Designing a minibinder for a flavodoxin-like protein

The target is a flavodoxin-like domain-containing protein from Euryarchaeota.

Target sequence: MEIGIIVYSQTEHTYLVAEKLQEKLIGLGNRVKIENVVPEGEVHPGKKDITFETRPNIDEYDALIFGSPVHAFNLAPAMKTYLEQIPSLQDKKVACYVTKGLPFHRTGGNQAISQMKKLCQSKGGTVMGTGIIVWRGGREKEINELIEQFIMLFS

Starting binder sequence: DEEEEDERDMKLIKIFFEIVKKYNTFKRAKAKAKELGLDDSQRELFYEVFYIKLLLDYLLNNQ

Folding the sequences together gives this model.
């Protein structure tokens, strides 16, 4: 299967999850590429005209994994705008994940992943699953277990 | 235990918020996190606190 892992990452953490996913999915016999969504300049709350230095084309992939940090309780605006610009995800299998640093139950992870899922579905994508990854010290086993469970969606 | 970790996280969030108040770009906030020697989980928390601060600034300045 041709799998694209499309990430917006300002820290290494969202990207590191993508690398772990890639390694496991390649080991299962897939062709996997990681592509970065790179906005021009910094994207702050209220910015209306987000443009991209790098805007990955997704047409060649059978399946897509979208990854993004949570920004201020929401899907990061750069990833939101990127997804809004996708013409179609028709006939694509989709999985989504967000990474966050805030550990509390009311920290916006559920809202961000719901926003991401709804955008993908509005473009005709078949969302196979979603994941929320809290990047905390001492929780490496839990993070790896979530990654393994997420990978099984494409197996 | 989990309740004790939450209290530590809340104290750290308050400290980080006071620090990030000085910065208006992610580039400068990231440089400060490096200067402070934050570990991986602390950096992720620090950046999320920074974006909350940016949202507050936007809301307070938006007319």
């Amino acid at each position: 299967m041709e799998i694209g892992i499309i990430v917006y990452s300002q820290t290494e953490h969202t990207y590191l999850v993508a690398e772990k996913l890639q390694e496991k999915l390649i080991g299962l016999g897939n062709r996997v590429k990681i592509e970065n969504v790179v906005p021009e300049g910094e994207v702050h709350p209220g910015k209306k005209d987000i443009t991209f230095e790098t805007r990955p084309n997704i047409d060649e992939y059978d399946a897509l994994i979208f990854g993004s940090p949570v920004h201020a309780f929401n899907l990061a605006p750069a990833m939101k705008t990127y997804l809004e610009q996708i013409p179609s995800l028709q006939d694509k299998k989709v999985a989504c994940y967000v990474t966050k640093g805030l550990p509390f139950h009311r920290t916006g992870g559920n809202q961000a992943i719901s926003q991401m899922k709804k955008l993908c579905q509005s473009k005709g994508g078949t969302v196979m699953g979603t994941g929320i990854i809290v990047w905390r010290g001492g929780r490496e086993k839990e993070i790896n277990e979530l990654i393994e469970q997420f990978i099984m969606l494409f197996s | 235990d989990e309740e004790e970790e939450d209290e530590r996280d809340m104290k750290l969030i308050k400290i980080f918020f006071e620090i990030v108040k000085k910065y208006n770009t992610f580039k400068r906030a990231k440089a400060k996190a490096k200067e402070l020697g934050l570990d991986d989980s602390q950096r992720e928390l620090f950046y999320e606190v920074f974006y909350i601060k940016l949202l507050l600034d936007y809301l307070l300045n938006n007319q």

Every structure and binding outcome described here is a computational prediction, and none has been measured.

Is E48D a substitution we would regret ordering? Not really; predicted binding is about the same. In the binder's third helix, E48 hydrogen bonds to the backbone of target G101 and L102. Aspartate keeps the charge on a shorter arm, but the variant cannot be placed reliably on the target, so its contacts are uncertain. The starting design remains the incumbent, the best so far and the basis for the next trial.

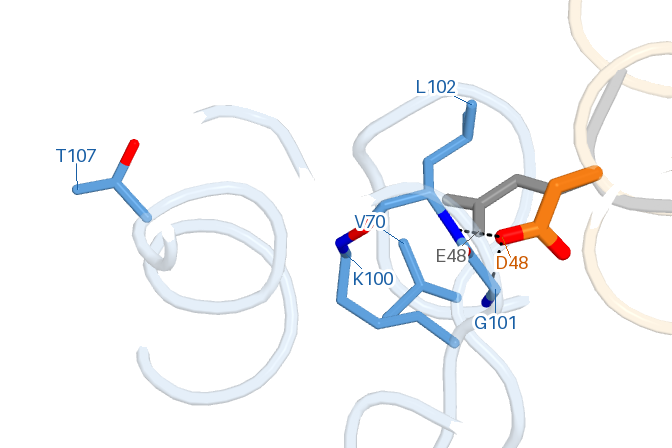
E48D near target K100, G101 and L102, with the old side chain gray, the new one orange and target residues blue. Here and below, any dashes link polar atoms that lie close in one sampled model; the text goes by what most predictions agree on, which may be fewer bonds.

Is D9A expected to increase affinity for the target? No; little change is expected. In the binder's first helix, D9 rests against target P103 and forms a salt bridge with target R136. Alanine keeps only the proline contact. Binder E5 also loses its bridge to R136, but binder E2 gains one, which may compensate. The incumbent stays.

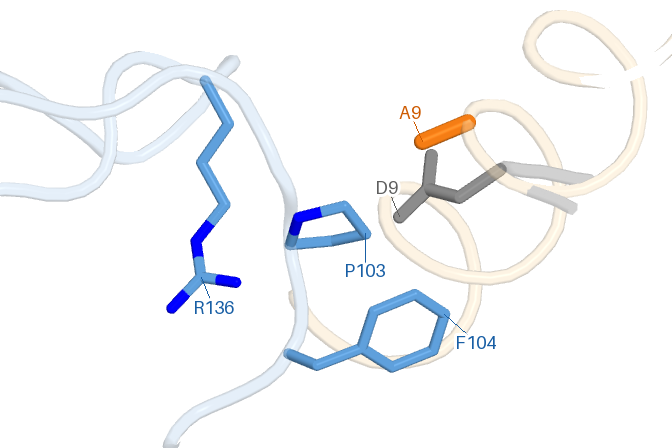
D9A near target P103, F104 and R136.

Should D1N/L60K be considered a gain-of-binding variant? No, it is predicted to be neutral. Neither the binder's first residue nor position 60 in its third helix holds a steady contact with the target, before or after. The changes in charge seem to matter little there, and neither is kept.

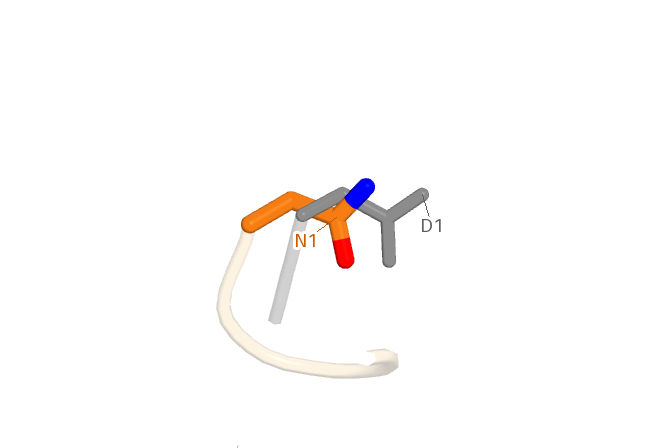
D1N, with no target residue close enough to be drawn.

Tighter or looser binding after Y23F? Neither, really, in the prediction. The substitution removes a hydroxyl from a binder loop, where neither ring makes lasting contact with the target. The incumbent keeps Y23.

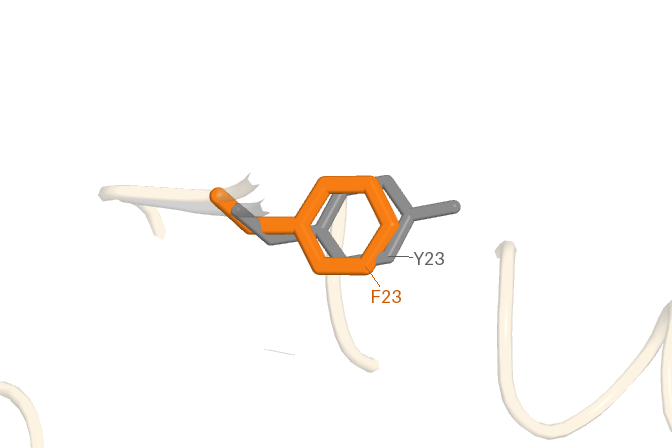
Y23F, with no target residue near enough to show.

Briefly, what does L55Y do to binding? It improves it, according to the prediction. In the binder's third helix, leucine and tyrosine both lie against target P45 and A72. The partners are unchanged, so the gain may come from a broad aromatic ring covering these small nonpolar residues more fully. This variant becomes the incumbent.

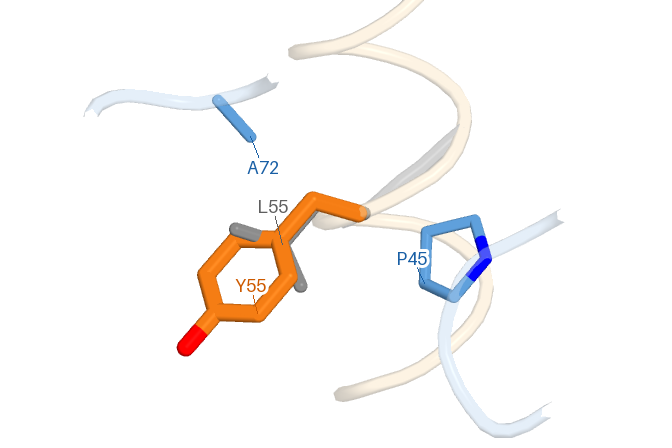
L55Y beside target P45 and A72.

Would L54A strengthen the binder's grip? No, it is predicted to weaken it. Binder L54, next to the new tyrosine, sits against target H44 and P45. With alanine there is no dependable model of the complex, so the new contacts are unknown, but a methyl group is probably too small to cover that loop. L54 stays.

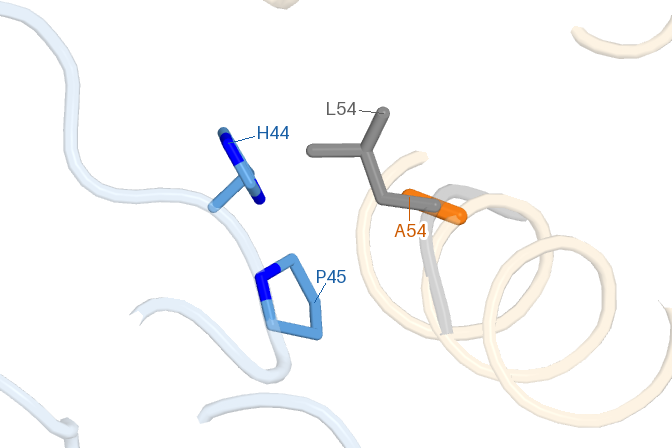
L54A beside target H44 and P45.

Would we regret ordering D9A/K30Q? No, it improves predicted binding. Binder A9 again keeps the contact with target P103 and gives up the salt bridge to target R136. In the binder's second helix, position 30 only grazes target Q10, whether lysine or glutamine. Elsewhere, binder D40 gains contact with target W135. D9A alone was neutral, but that was before L55Y, so neither substitution can take sole credit. Both enter the incumbent.

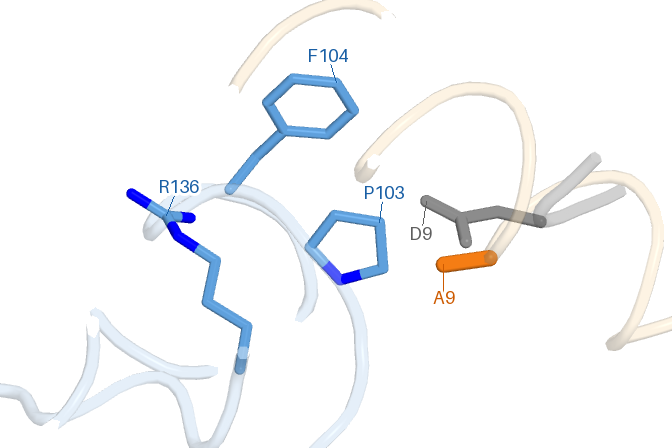
D9A near target P103, F104 and R136.

Is F26Y/Q30E expected to raise affinity? No; a decrease is expected. In the binder's second helix, F26 lies against target Q10 and makes a backbone hydrogen bond with target E42. Tyrosine loses both and just brushes target T11, while E30 loses the faint contact with Q10. Binder K27 also loses its backbone bond with E42. The added hydroxyl or the new negative charge may displace this helix, though the trial cannot say which. The pair is dropped.

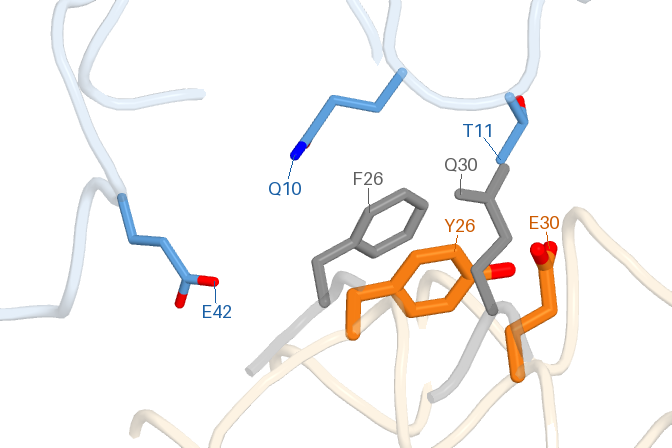
F26Y/Q30E near target Q10, T11 and E42.

Does F26M count as a gain-of-binding variant? No, its predicted binding is neutral. Methionine gives up the contact with target Q10, but keeps the backbone bond with target E42 and settles against that residue. Binder D40 loses contact with target W135. A flexible nonpolar chain apparently can stand in for the ring at position 26, but the incumbent keeps F26.

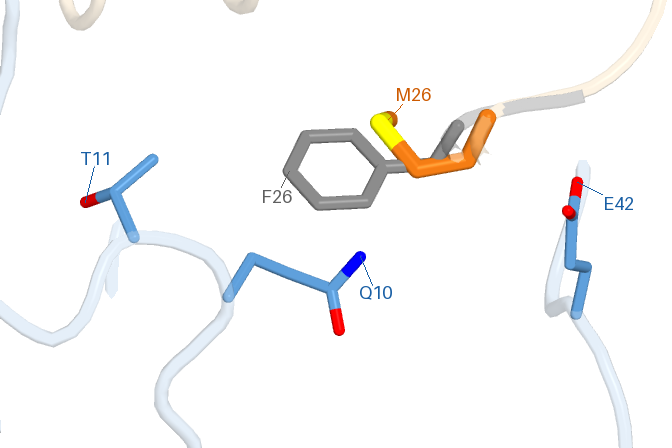
F26M near target Q10, T11 and E42.

Is binding tighter or looser after D40T/E44N? Looser, by prediction. Both positions are in the binder's third helix. D40 hydrogen bonds to target H13 and W135, despite lying near the like charge of target E12, whereas threonine makes no steady contact. E44 reaches target H13, K100, G101 and W135; the shorter, neutral asparagine bonds to H13 and the W135 backbone but loses K100 and G101. Binder F26 and K27 also let go of target E42. Lost reach or lost charge could be responsible, and neither substitution is kept.

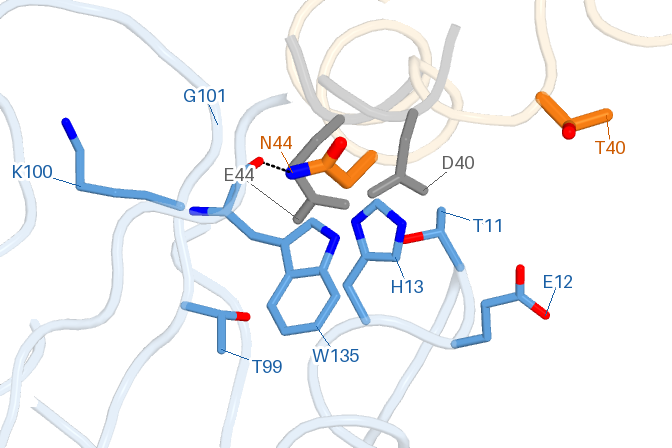
D40T/E44N near target E12, H13, K100, G101 and W135.

In brief, how does Y47I/E48D affect binding? It improves predicted binding greatly. In the binder's third helix, the compact, branched isoleucine keeps tyrosine's contact with target T11. D48 retains the hydrogen bonds to the backbone of target G101 and L102, and now leans on G101 instead of L102.

Nearby, binder S41 gains hydrogen bonds to target R139 and the W135 backbone, and binder R43 gains one to the target T11 backbone. Binder D40 loses its bonds to target H13 and W135, but also escapes the like charge of target E12. Less bulk may let the helix seat better. Both substitutions join the incumbent.

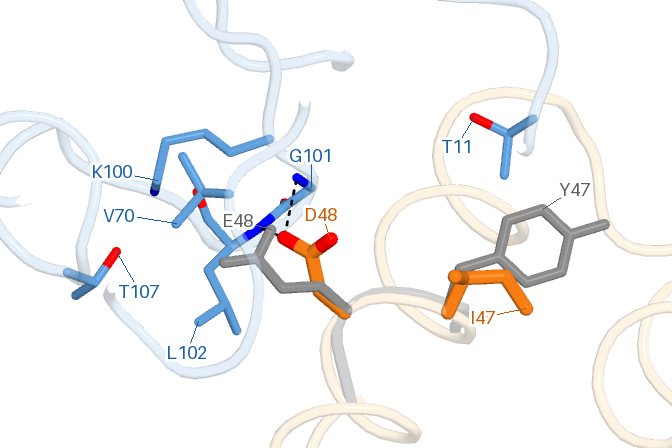
Y47I/E48D near target T11, K100, G101 and L102.

Would Y23F strengthen the grip of this incumbent? No, predicted binding stays roughly where it was. The binder's loop residue still has no regular partner on the target, with or without its hydroxyl, and the substitution is not adopted.

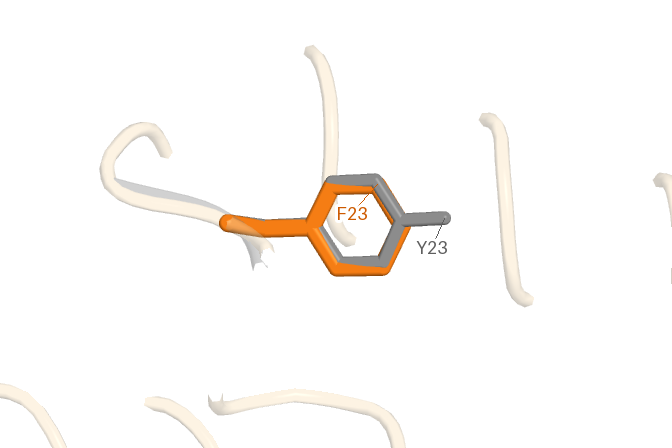
Y23F, with no target residue within drawing range.

Is E7A/Y23F an order we would regret? Not really; modelled binding is essentially unchanged. Position 7 in the binder's first helix, like position 23, has no steady target contact in either form, so removing its charge disturbs no evident pairing. The incumbent stands.

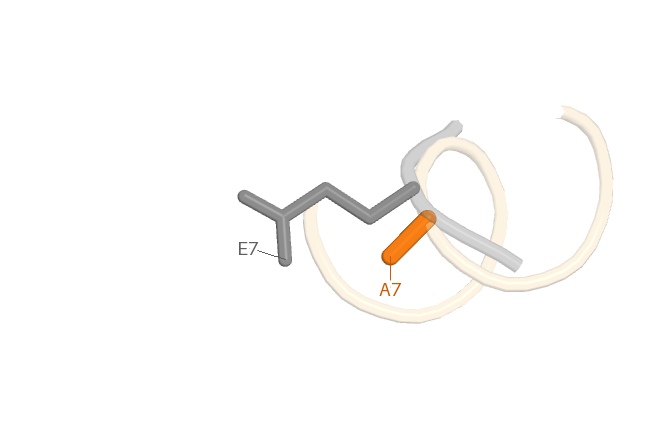
E7A, with no target residue close enough to appear.

Should we expect D6E/R43F to increase affinity? No; a large decrease is expected. In the binder's first helix, D6 sits against target P103 and F104 and forms a salt bridge with target R136. The longer glutamate loses that bridge and only skims the other two. In the third helix, binder R43 pairs with target E12 and hydrogen bonds to target H13 and the T11 backbone. Phenylalanine can do none of this and simply rests on T11.

Binder E2, E5 and M10 lose contacts as well. With polar interactions gone from both helices, the blame cannot be divided, and both substitutions are discarded.

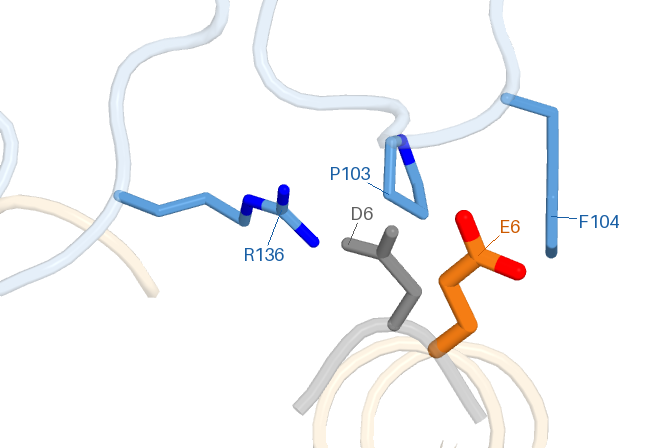
D6E near target P103, F104 and R136.

Should I13W/N24S be considered a gain-of-binding variant? No, it is predicted to lose binding. In the binder's first helix, tryptophan touches target L102 just as isoleucine does, while the loop serine loses asparagine's light contact with target H44. Binder S41 loses its bonds to target W135 and R139, and binder L54 parts from H44. The bulky ring may shift the binder, but the loop change could also contribute. The incumbent is retained.

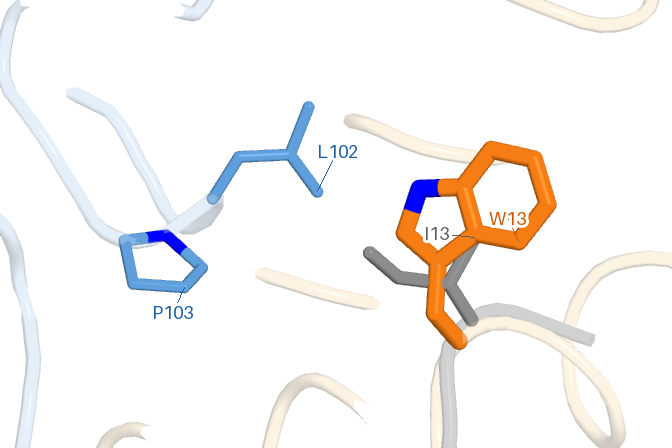
I13W near target L102 and P103.

Tighter or looser binding after D48E? Neither, the prediction says. Restoring glutamate preserves the hydrogen bonds to the backbone of target G101 and L102, with the longer chain lying against target K100 and L102. Since either acid serves, the large gain from Y47I/E48D most likely came from Y47I. The incumbent keeps D48.

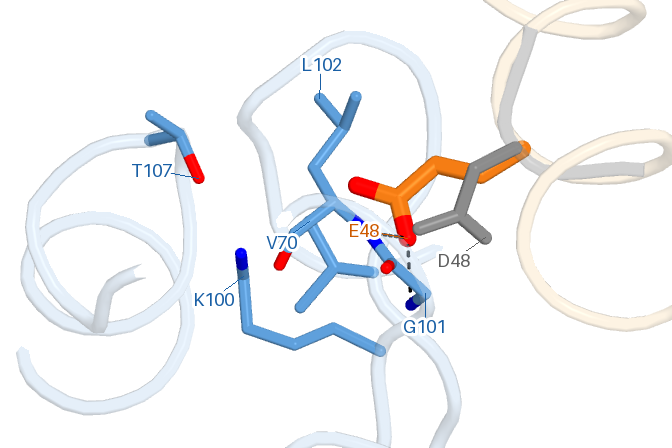
D48E near target K100, G101 and L102.

Briefly, what does I52L mean for binding? It sharply impairs predicted binding. Both isomers touch target F73 from the binder's third helix, so the local contacts do not explain the drop. Farther off, binder E2 loses its salt bridge to target R136, binder E5 its bond to the target G137 backbone, and binder M10 its contact with target P103. Moving the side chain's branch may alter how the first helix sits. I52 stays.

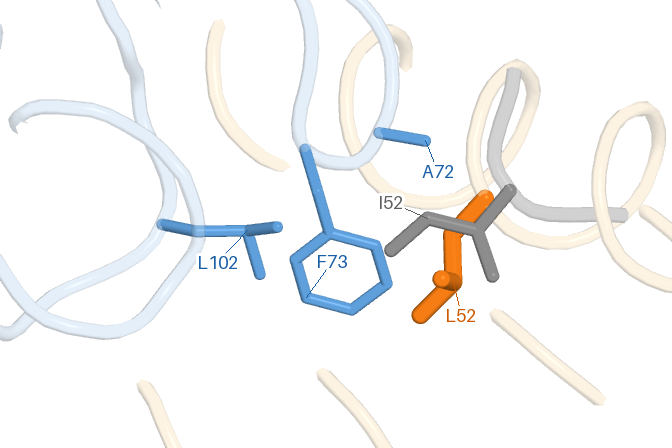
I52L near target A72, F73 and L102.

Would D48W strengthen how the binder grips the target? No, the predicted grip is much weaker. Tryptophan lacks the carboxylate with which both aspartate and glutamate bond to the backbone of target G101 and L102, and it is far bulkier. Either difference could matter, though the variant's placement is too uncertain to read contacts from. It is not kept.

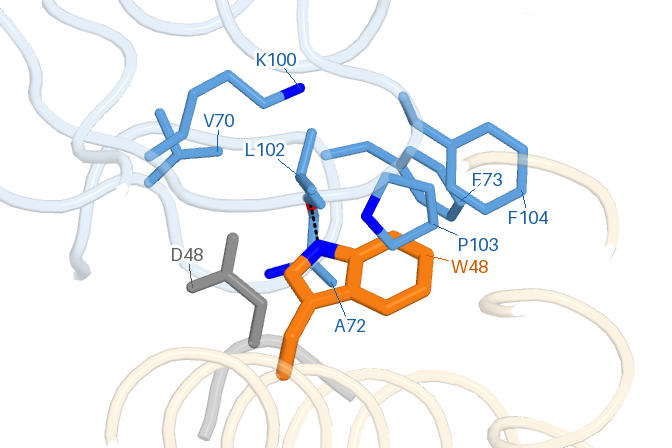
D48W near target F73, K100, L102 and F104.

Would ordering I19L/Y23F be cause for regret? Not really; computed binding is about the same. Position 19 in the binder's first helix and position 23 in the following loop have no persistent target contact before or after. Binder D48 picks up a contact with target K100, to no clear benefit, and the incumbent holds.

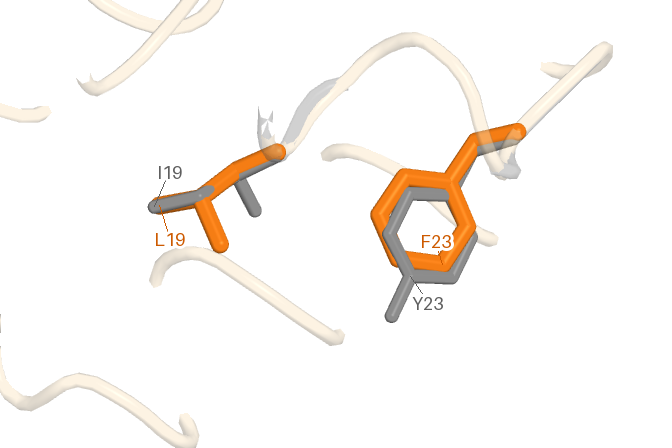
I19L/Y23F, with no target residue close enough to be drawn.

The best design overall carries D9A/K30Q/Y47I/E48D/L55Y. It is predicted to bind far better than the starting design, and its interface is modelled with confidence.

Final binder sequence: DEEEEDERAMKLIKIFFEIVKKYNTFKRAQAKAKELGLDDSQRELFIDVFYIKLYLDYLLNNQ

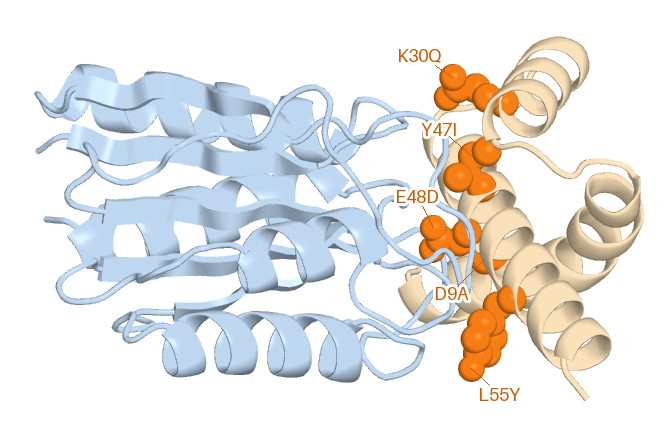
The final complex, with the target pale blue, the binder pale orange and the side chains that differ from the start as orange spheres.

What does this target want from a binder? The predictions favor a third helix with nonpolar bulk toward one end: leucine at binder position 54 against target H44 and P45, tyrosine at 55 over target P45 and A72, and isoleucine at 52 against target F73. Beside target T11, they favor isoleucine over tyrosine at binder position 47. Position 48 suits either acid, bonding to the backbone of target G101 and L102.

The best model also uses a polar network, with binder D40, S41, R43 and E44 engaging target T11, E12, H13, W135 and R139. In the first helix, acidic E2 and D6 pair with target R136, while nonpolar A9, M10 and I13 cover target L102 to F104. These roles rest on modelled contacts and paired substitutions, so they are less firmly established. Binder position 26 accepts phenylalanine or methionine near target E42.

The predictions argue against alanine at binder position 54, leucine at 52 and tryptophan at 48, and against the pairs F26Y/Q30E, D40T/E44N, D6E/R43F and I13W/N24S. The substitutions tried at binder positions 1, 7, 19, 23 and 60, which lack steady contact with the target, offer no predicted gain.